The surface our binder covers is a patch of beta strands with an exposed tryptophan, bordered by a glycine-containing loop and a tail rich in prolines and charged residues. It belongs to an RNA-binding protein from Pseudomonadota, possibly just one domain of it.

Here is the target: MAELWIGNVADDVTDEEIKEFLIRYGFPAFDEIQRVPGAGSRPAVLLTFNNVEPHSLRSLEGRVHNLFWKNRTINVNVVPPREEE

And here is the starting binder, a nanobody of 123 residues: EVQLVESGGGLVQPGGSLRLSCAASGFTISSAIMGWFRQAPGQEREFVALIMRGNTVLDYSDSARGRFTISRDNAKNTVYLQMNSLKPEDTGVYFCAAERLSRGAKVLRFAYWGQGTQVTVSS

Computed backbone of the complex, before any changes:
């Protein structure tokens, strides 16, 4: 199981647009999406990939980190595995 | 009972440094998104920095980037904000906040907040 954070994604960008974007850049399809409303100006999403190892995503991270997309420069981070769940 | 207690604020000259601490109890910070926010008088609270498990810094605000560093110490269950090159514009009350993550929630909101610690940057 792997998790990916994408920061600075506008609230009006749909789940499907995010999924299609990531697939276009070589990511597998995510299984869950959680919205983090921006405190002010930087809304974000946390994505879960059930049958994916975190290391598989790390090489893809650089393709999209700091990319200008949907009128914003997004920041993308692979999140380490949960320790207590 | 979840508690977040900030400390380390104070009065500092422009260009100076402060290190804020946020001691958490009632949950393990490694399972949460932890963040620092700030609010100047008469202004809305604004985002400063976010950190997640594995010392993964998720984001910094534009005003913080390059000057502030968020970090954590799991053994002390504490999150830090190292603030360097402080400017008068950084004056405000700094809040620690937490969102405990659970799968299946569609929206993650910072549910837990400290009382804040005052930072004043003035000559």

The structures and binding effects we discuss are all inferred by computation, and none is measured. Numbering runs sequentially along each chain, without an antibody scheme, and each round mutates the binder, starting from the best design so far.

We begin in CDR2 with M52F, where methionine rests against the target's V79. This binder is predicted to bind more strongly than the start, so we keep the mutation. Phenylalanine holds the same contact, and its rigid ring may fill this hydrophobic spot better.

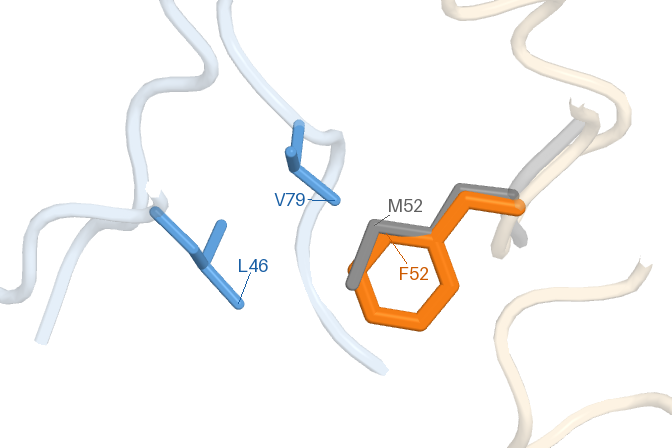
M52F beside target L46 and V79, with the old side chain gray, the new one orange and target residues blue. Only one of the repeated predictions is pictured each time, with dashes for its possible hydrogen bonds; the text counts only contacts that most of the models share.

Next is L101F in CDR3, where leucine only grazes target L46. The computed consequence for complex formation is essentially no difference, and leucine stays. The ring does settle against L46, but a closer contact evidently need not be a more useful one.

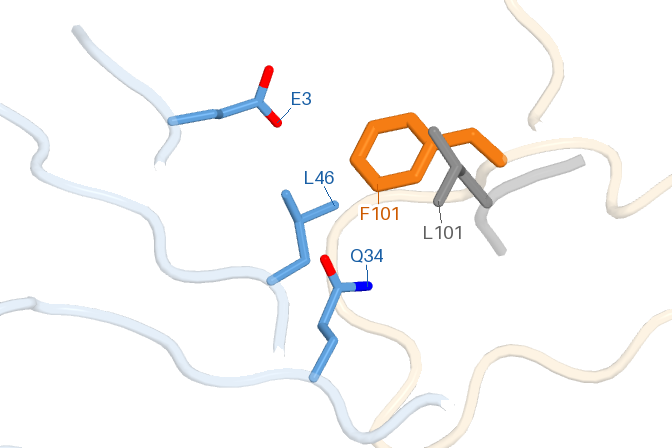
L101F with target E3, Q34 and L46.

L50V shortens a CDR2 leucine that lies against the target's tryptophan, W5. Due to this mutation, the modelled interaction is undermined. Valine still reaches W5, but the binder shifts and its L58 leaves that ring. Leucine's length probably helps set the spacing, so we retain it.

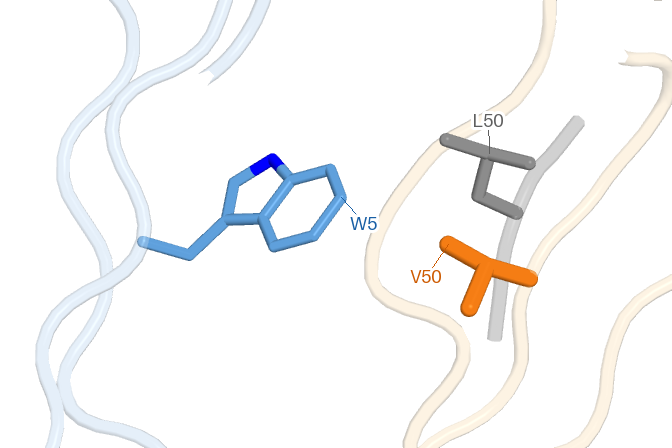
L50V with target W5.

Now consider L58H. This CDR2 leucine touches target W5 and has backbone hydrogen bonds to target N75 and N77. In summary, the prediction is an improvement, and we carry it forward. Histidine itself only brushes N75, but binder I33 and F52 now meet W5, and binder F37 meets target G38. The benefit may be indirect, with other side chains seating better once leucine is gone.

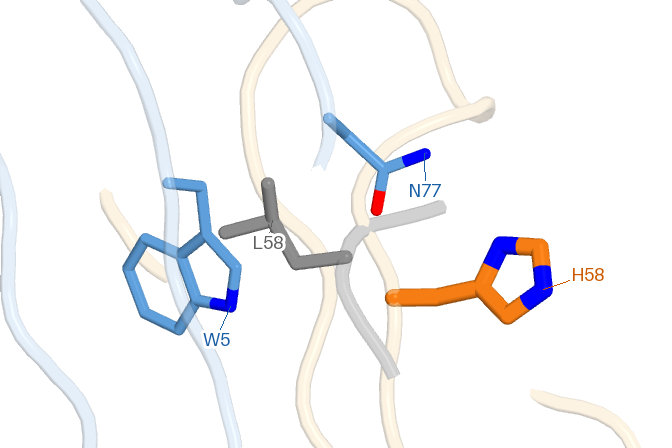
L58H with target W5 and N77.

R53W replaces a CDR2 arginine that forms a salt bridge with target E3. Along the target's tail, it also hydrogen bonds to the P80 backbone and leans on V79 and the like-charged R82. Adding R53W should make binding much weaker. Tryptophan keeps the tail contacts but loses the salt bridge, which suggests that bulk cannot substitute for charge.

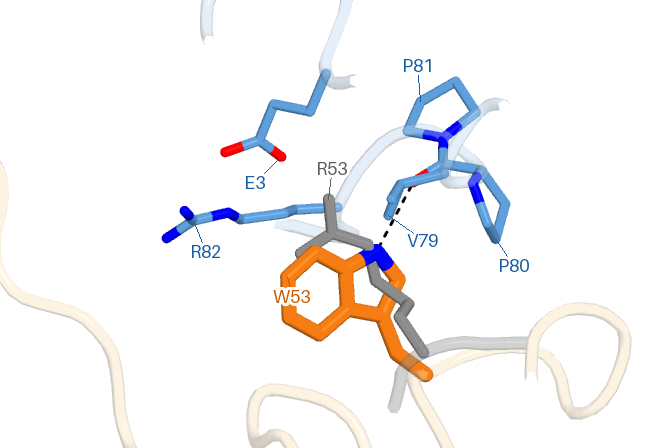
R53W with target E3 and V79 through R82.

R53I puts a branched hydrocarbon in place of that same arginine, between target E3 and the tail. This binder is expected to bind far more weakly than the best design so far. Isoleucine touches only target P80, and its side chain can supply neither the salt bridge nor the hydrogen bond, a likely reason for the drop.

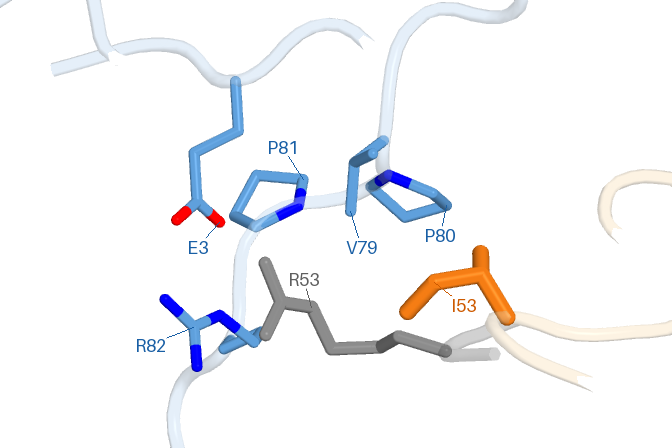
R53I with target E3 and V79 through R82.

With V57N we change a CDR2 valine nestled against target W5 and V79. The predicted consequence for the complex is a large loss. Asparagine merely skims target V78, and the binder shifts. A salt bridge appears between binder E99 and target R82, but apparently cannot repay the lost hydrophobic contacts.

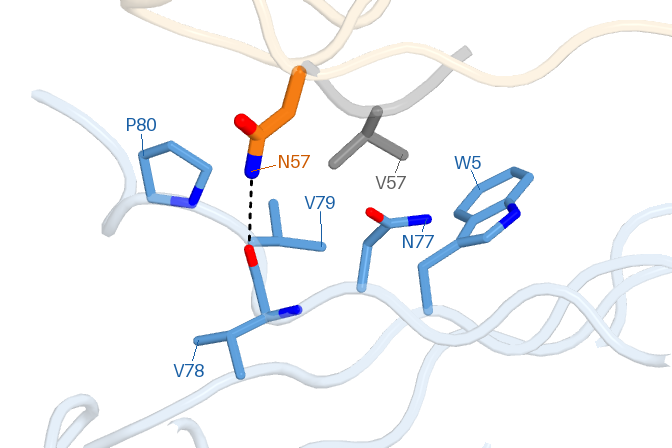
V57N with target W5 and N77 through P80.

R53D reverses the charge of the arginine paired with target E3. As a result, the modelled interaction is severely undermined. Aspartate lies against target V79 and P80, without the salt bridge or hydrogen bond. An acid might seem suited to nearby target R82, but no pairing forms, and E3 may repel it.

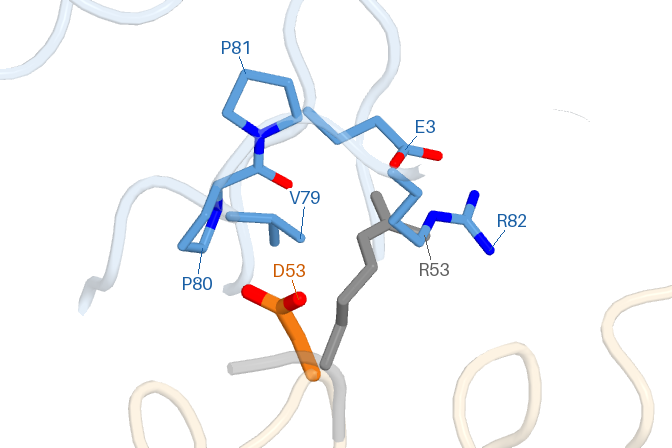
R53D with target E3 and V79 through R82.

In CDR3, L108I alters a leucine that contacts target Q34 and V36 and bonds backbone to backbone with target R35. The computed verdict is a setback. Isoleucine preserves all of those contacts, so they do not explain the result. Branching closer to the backbone may simply fit less comfortably.

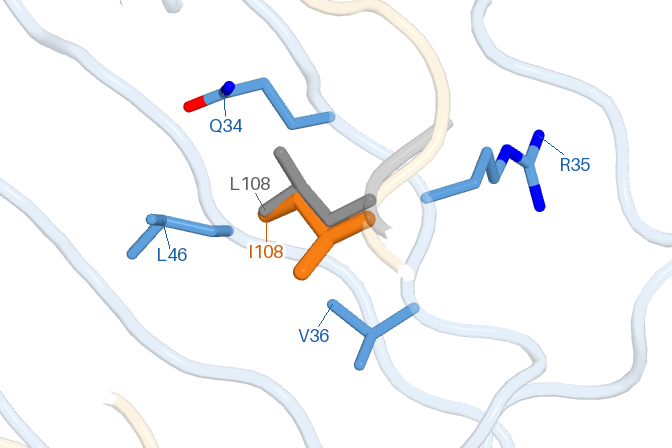
L108I with target Q34, R35, V36 and L46.

R53Q offers a long, neutral, polar side chain where arginine links target E3 to the tail. This mutation should make binding much weaker. Glutamine keeps the hydrogen bond to target P80 and contact with R82, but the salt bridge goes and the binder moves. Hydrogen bonding alone seems insufficient here.

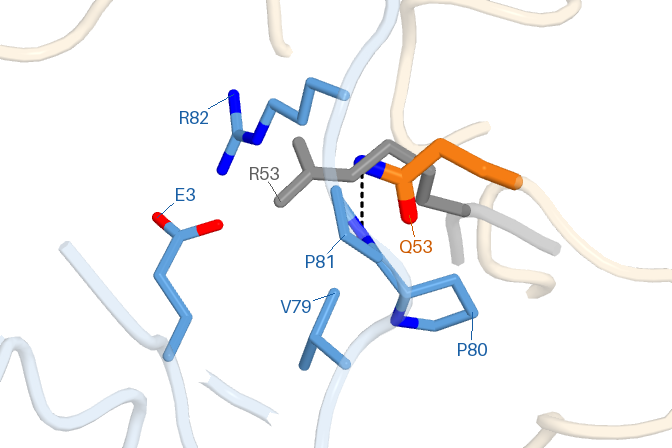
R53Q with target E3 and V79 through R82.

V57L enlarges the valine that sits on target W5 and V79. On evaluation, this binder is predicted to bind far more weakly than the best design so far. Leucine keeps W5 but trades V79 for target N77. Taken with the asparagine result, this suggests the site needs a compact shape as well as hydrophobicity.

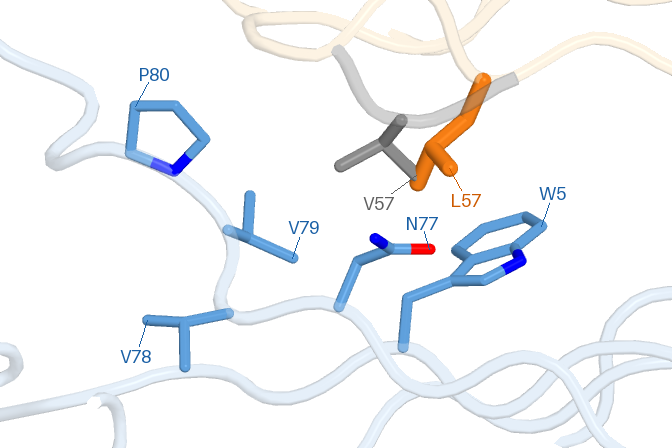
V57L with target W5 and N77 through P80.

We return to position 52 with F52D, where the ring now touches target W5, L46 and V79. For complex formation, the computed effect is a large loss. Aspartate retains only V79, the binder shifts, and its I33 comes off W5. Placing a charge against this greasy patch is probably costly.

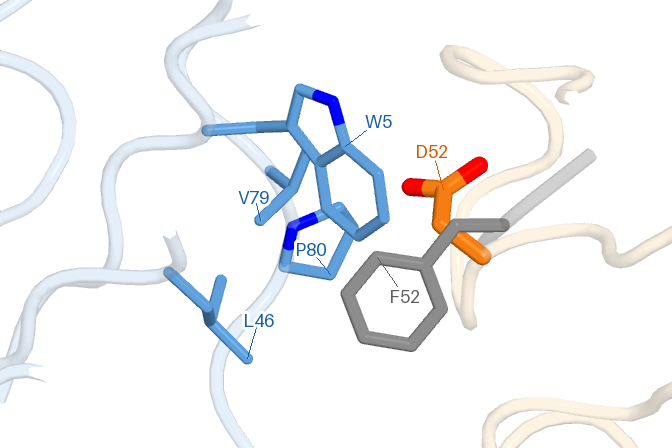
F52D with target W5, L46, V79 and P80.

F52N swaps the same ring, on target W5, L46 and V79, for a neutral amide. With this mutation, the predicted interaction is badly undermined. Asparagine reaches W5 and V79 but misses L46. So charge is unlikely to be the whole story, and the lost hydrophobic surface probably matters too.

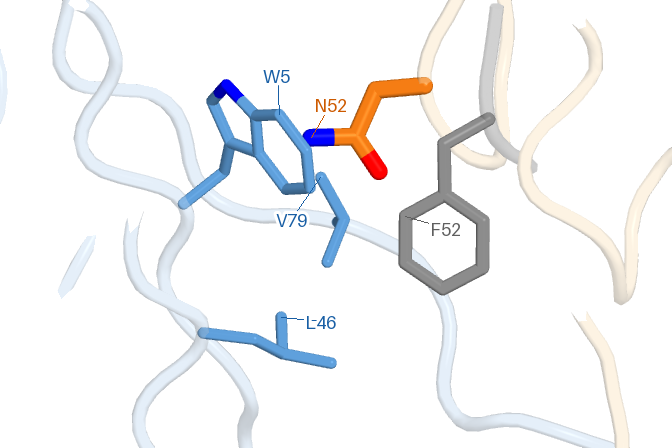
F52N with target W5, L46 and V79.

F110Y adds a hydroxyl to a CDR3 ring lying against target G38. The prediction amounts to a setback. Tyrosine leaves G38 and makes only glancing contact with target P37, while binder F37 and V107 lose their contacts with G38 and P37, respectively. There may be little room for a hydroxyl against this loop.

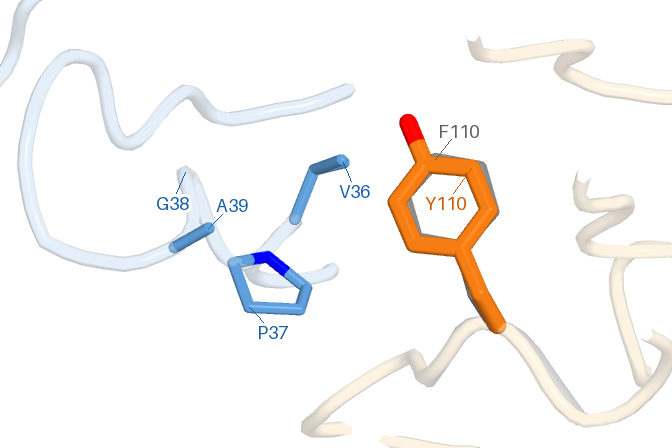
F110Y with target V36 through A39.

F52L puts an aliphatic side chain where phenylalanine spans target W5, L46 and V79. Adding it should weaken binding greatly. Leucine holds only W5. Since methionine also ranks below phenylalanine, being hydrophobic seems not to be enough, and the ring's reach and flat shape probably count.

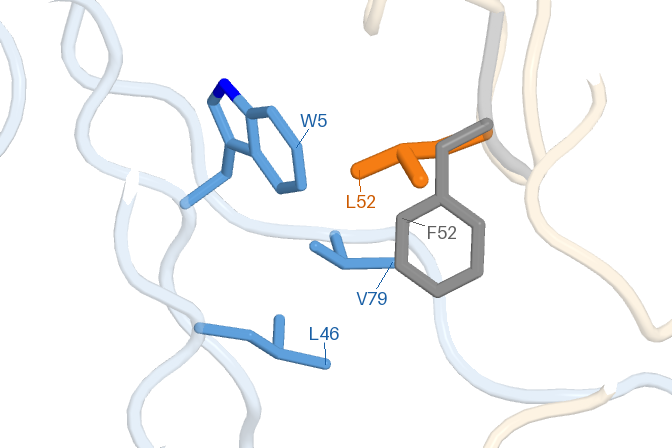
F52L with target W5, L46 and V79.

R53Y brings a ring with a hydroxyl to the arginine's place between target E3 and the tail. This binder is expected to bind far more weakly than the best design so far. Tyrosine touches target V79 and hydrogen bonds to R82, but gives up the bonds to E3 and P80. Again, the missing salt bridge is the likely cause.

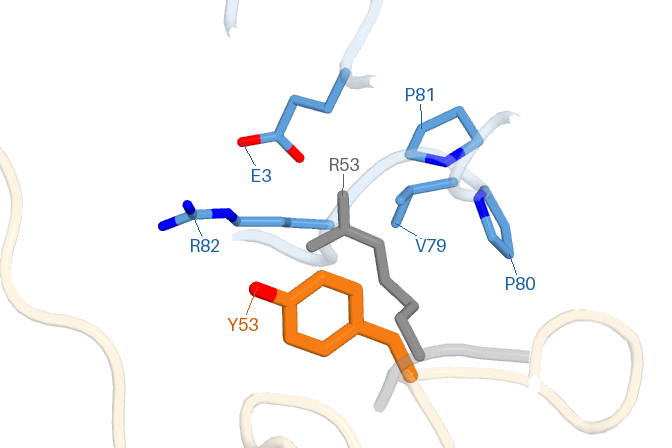
R53Y with target E3 and V79 through R82.

Our best design so far still carries just M52F and L58H. S31N changes a CDR1 serine that has no lasting contact with the target. In short, the computed result is an improvement, and we keep it. Asparagine lies against target R82 and E83 and hydrogen bonds to the E83 backbone and to target E85. Its longer amide probably engages a stretch of tail beyond serine's reach. Elsewhere, binder R103 gains a salt bridge with target E32.

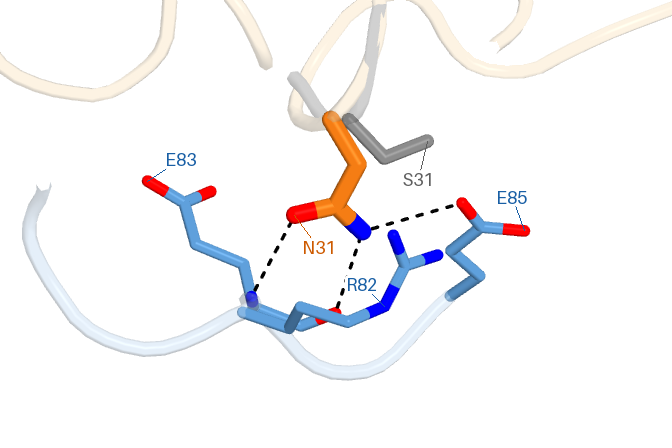
S31N with target R82, E83 and E85.

L50F places an aromatic ring where leucine meets target W5. The predicted consequence for the complex is a large loss. Phenylalanine still touches W5, so the contacts offer no clear explanation. With the smaller valine also faring worse, this position seems to require something of leucine's size and shape.

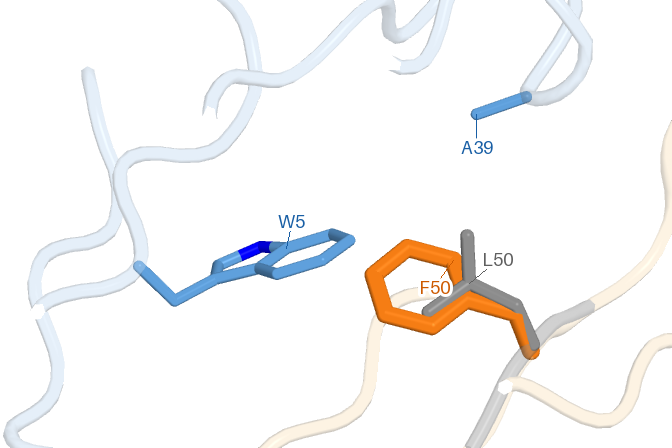
L50F with target W5 and A39.

R53Y comes up again, now with S31N in place and the arginine touching target P81 as well as E3 and its other tail partners. Due to this mutation, the modelled interaction is severely undermined. Tyrosine keeps only target V79 and R82. The added tail contacts from CDR1 apparently do not make the salt bridge dispensable.

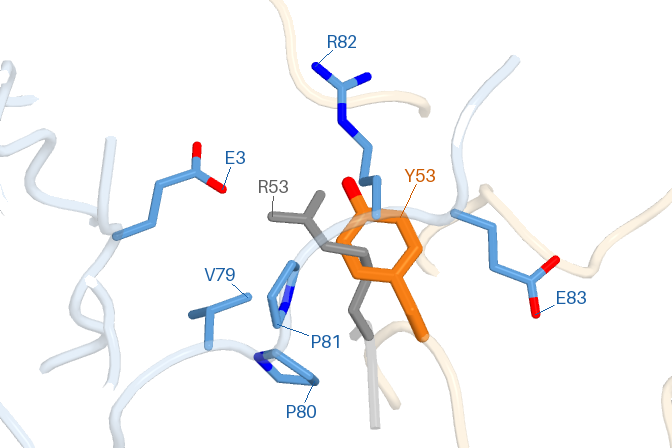
R53Y with target E3 and V79 through E83.

The best design overall therefore combines S31N, M52F and L58H. It is predicted to bind far better than the start, with a confidently modelled interface.

Here is its sequence: EVQLVESGGGLVQPGGSLRLSCAASGFTISNAIMGWFRQAPGQEREFVALIFRGNTVHDYSDSARGRFTISRDNAKNTVYLQMNSLKPEDTGVYFCAAERLSRGAKVLRFAYWGQGTQVTVSS

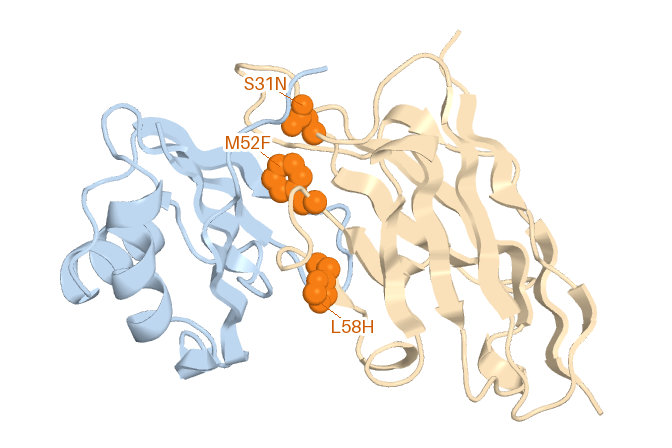
The whole final complex, with the target pale blue, the binder pale orange and the side chains that differ from the start as orange spheres.

So what does this target want? The predictions favor a closely fitted hydrophobic cluster around its W5, built from binder I33, L50, F52 and V57. That means an aromatic ring at 52 that also reaches target L46 and V79, a medium-sized leucine at 50 and a compact valine at 57. At neighboring position 58, they prefer histidine to leucine, perhaps because it lets the cluster settle.

Around that core, they favor arginine at binder 53 to pair with target E3, and asparagine at 31 to hydrogen bond with the acidic tail. CDR3 follows the target's Q34 and R35 through backbone hydrogen bonds, with leucine preferred at 108 and phenylalanine at 110. Salt bridges from binder D59 to target R42 and from binder R103 to target E32 complete the modelled interface, though no round mutates either.

The predictions argue against removing the positive charge at 53, putting polar residues at 52 or 57, and resizing the side chains at 50 and 57. They also advise caution with conservative swaps, since even a moved methyl group at 108 or an added hydroxyl at 110 is expected to weaken binding.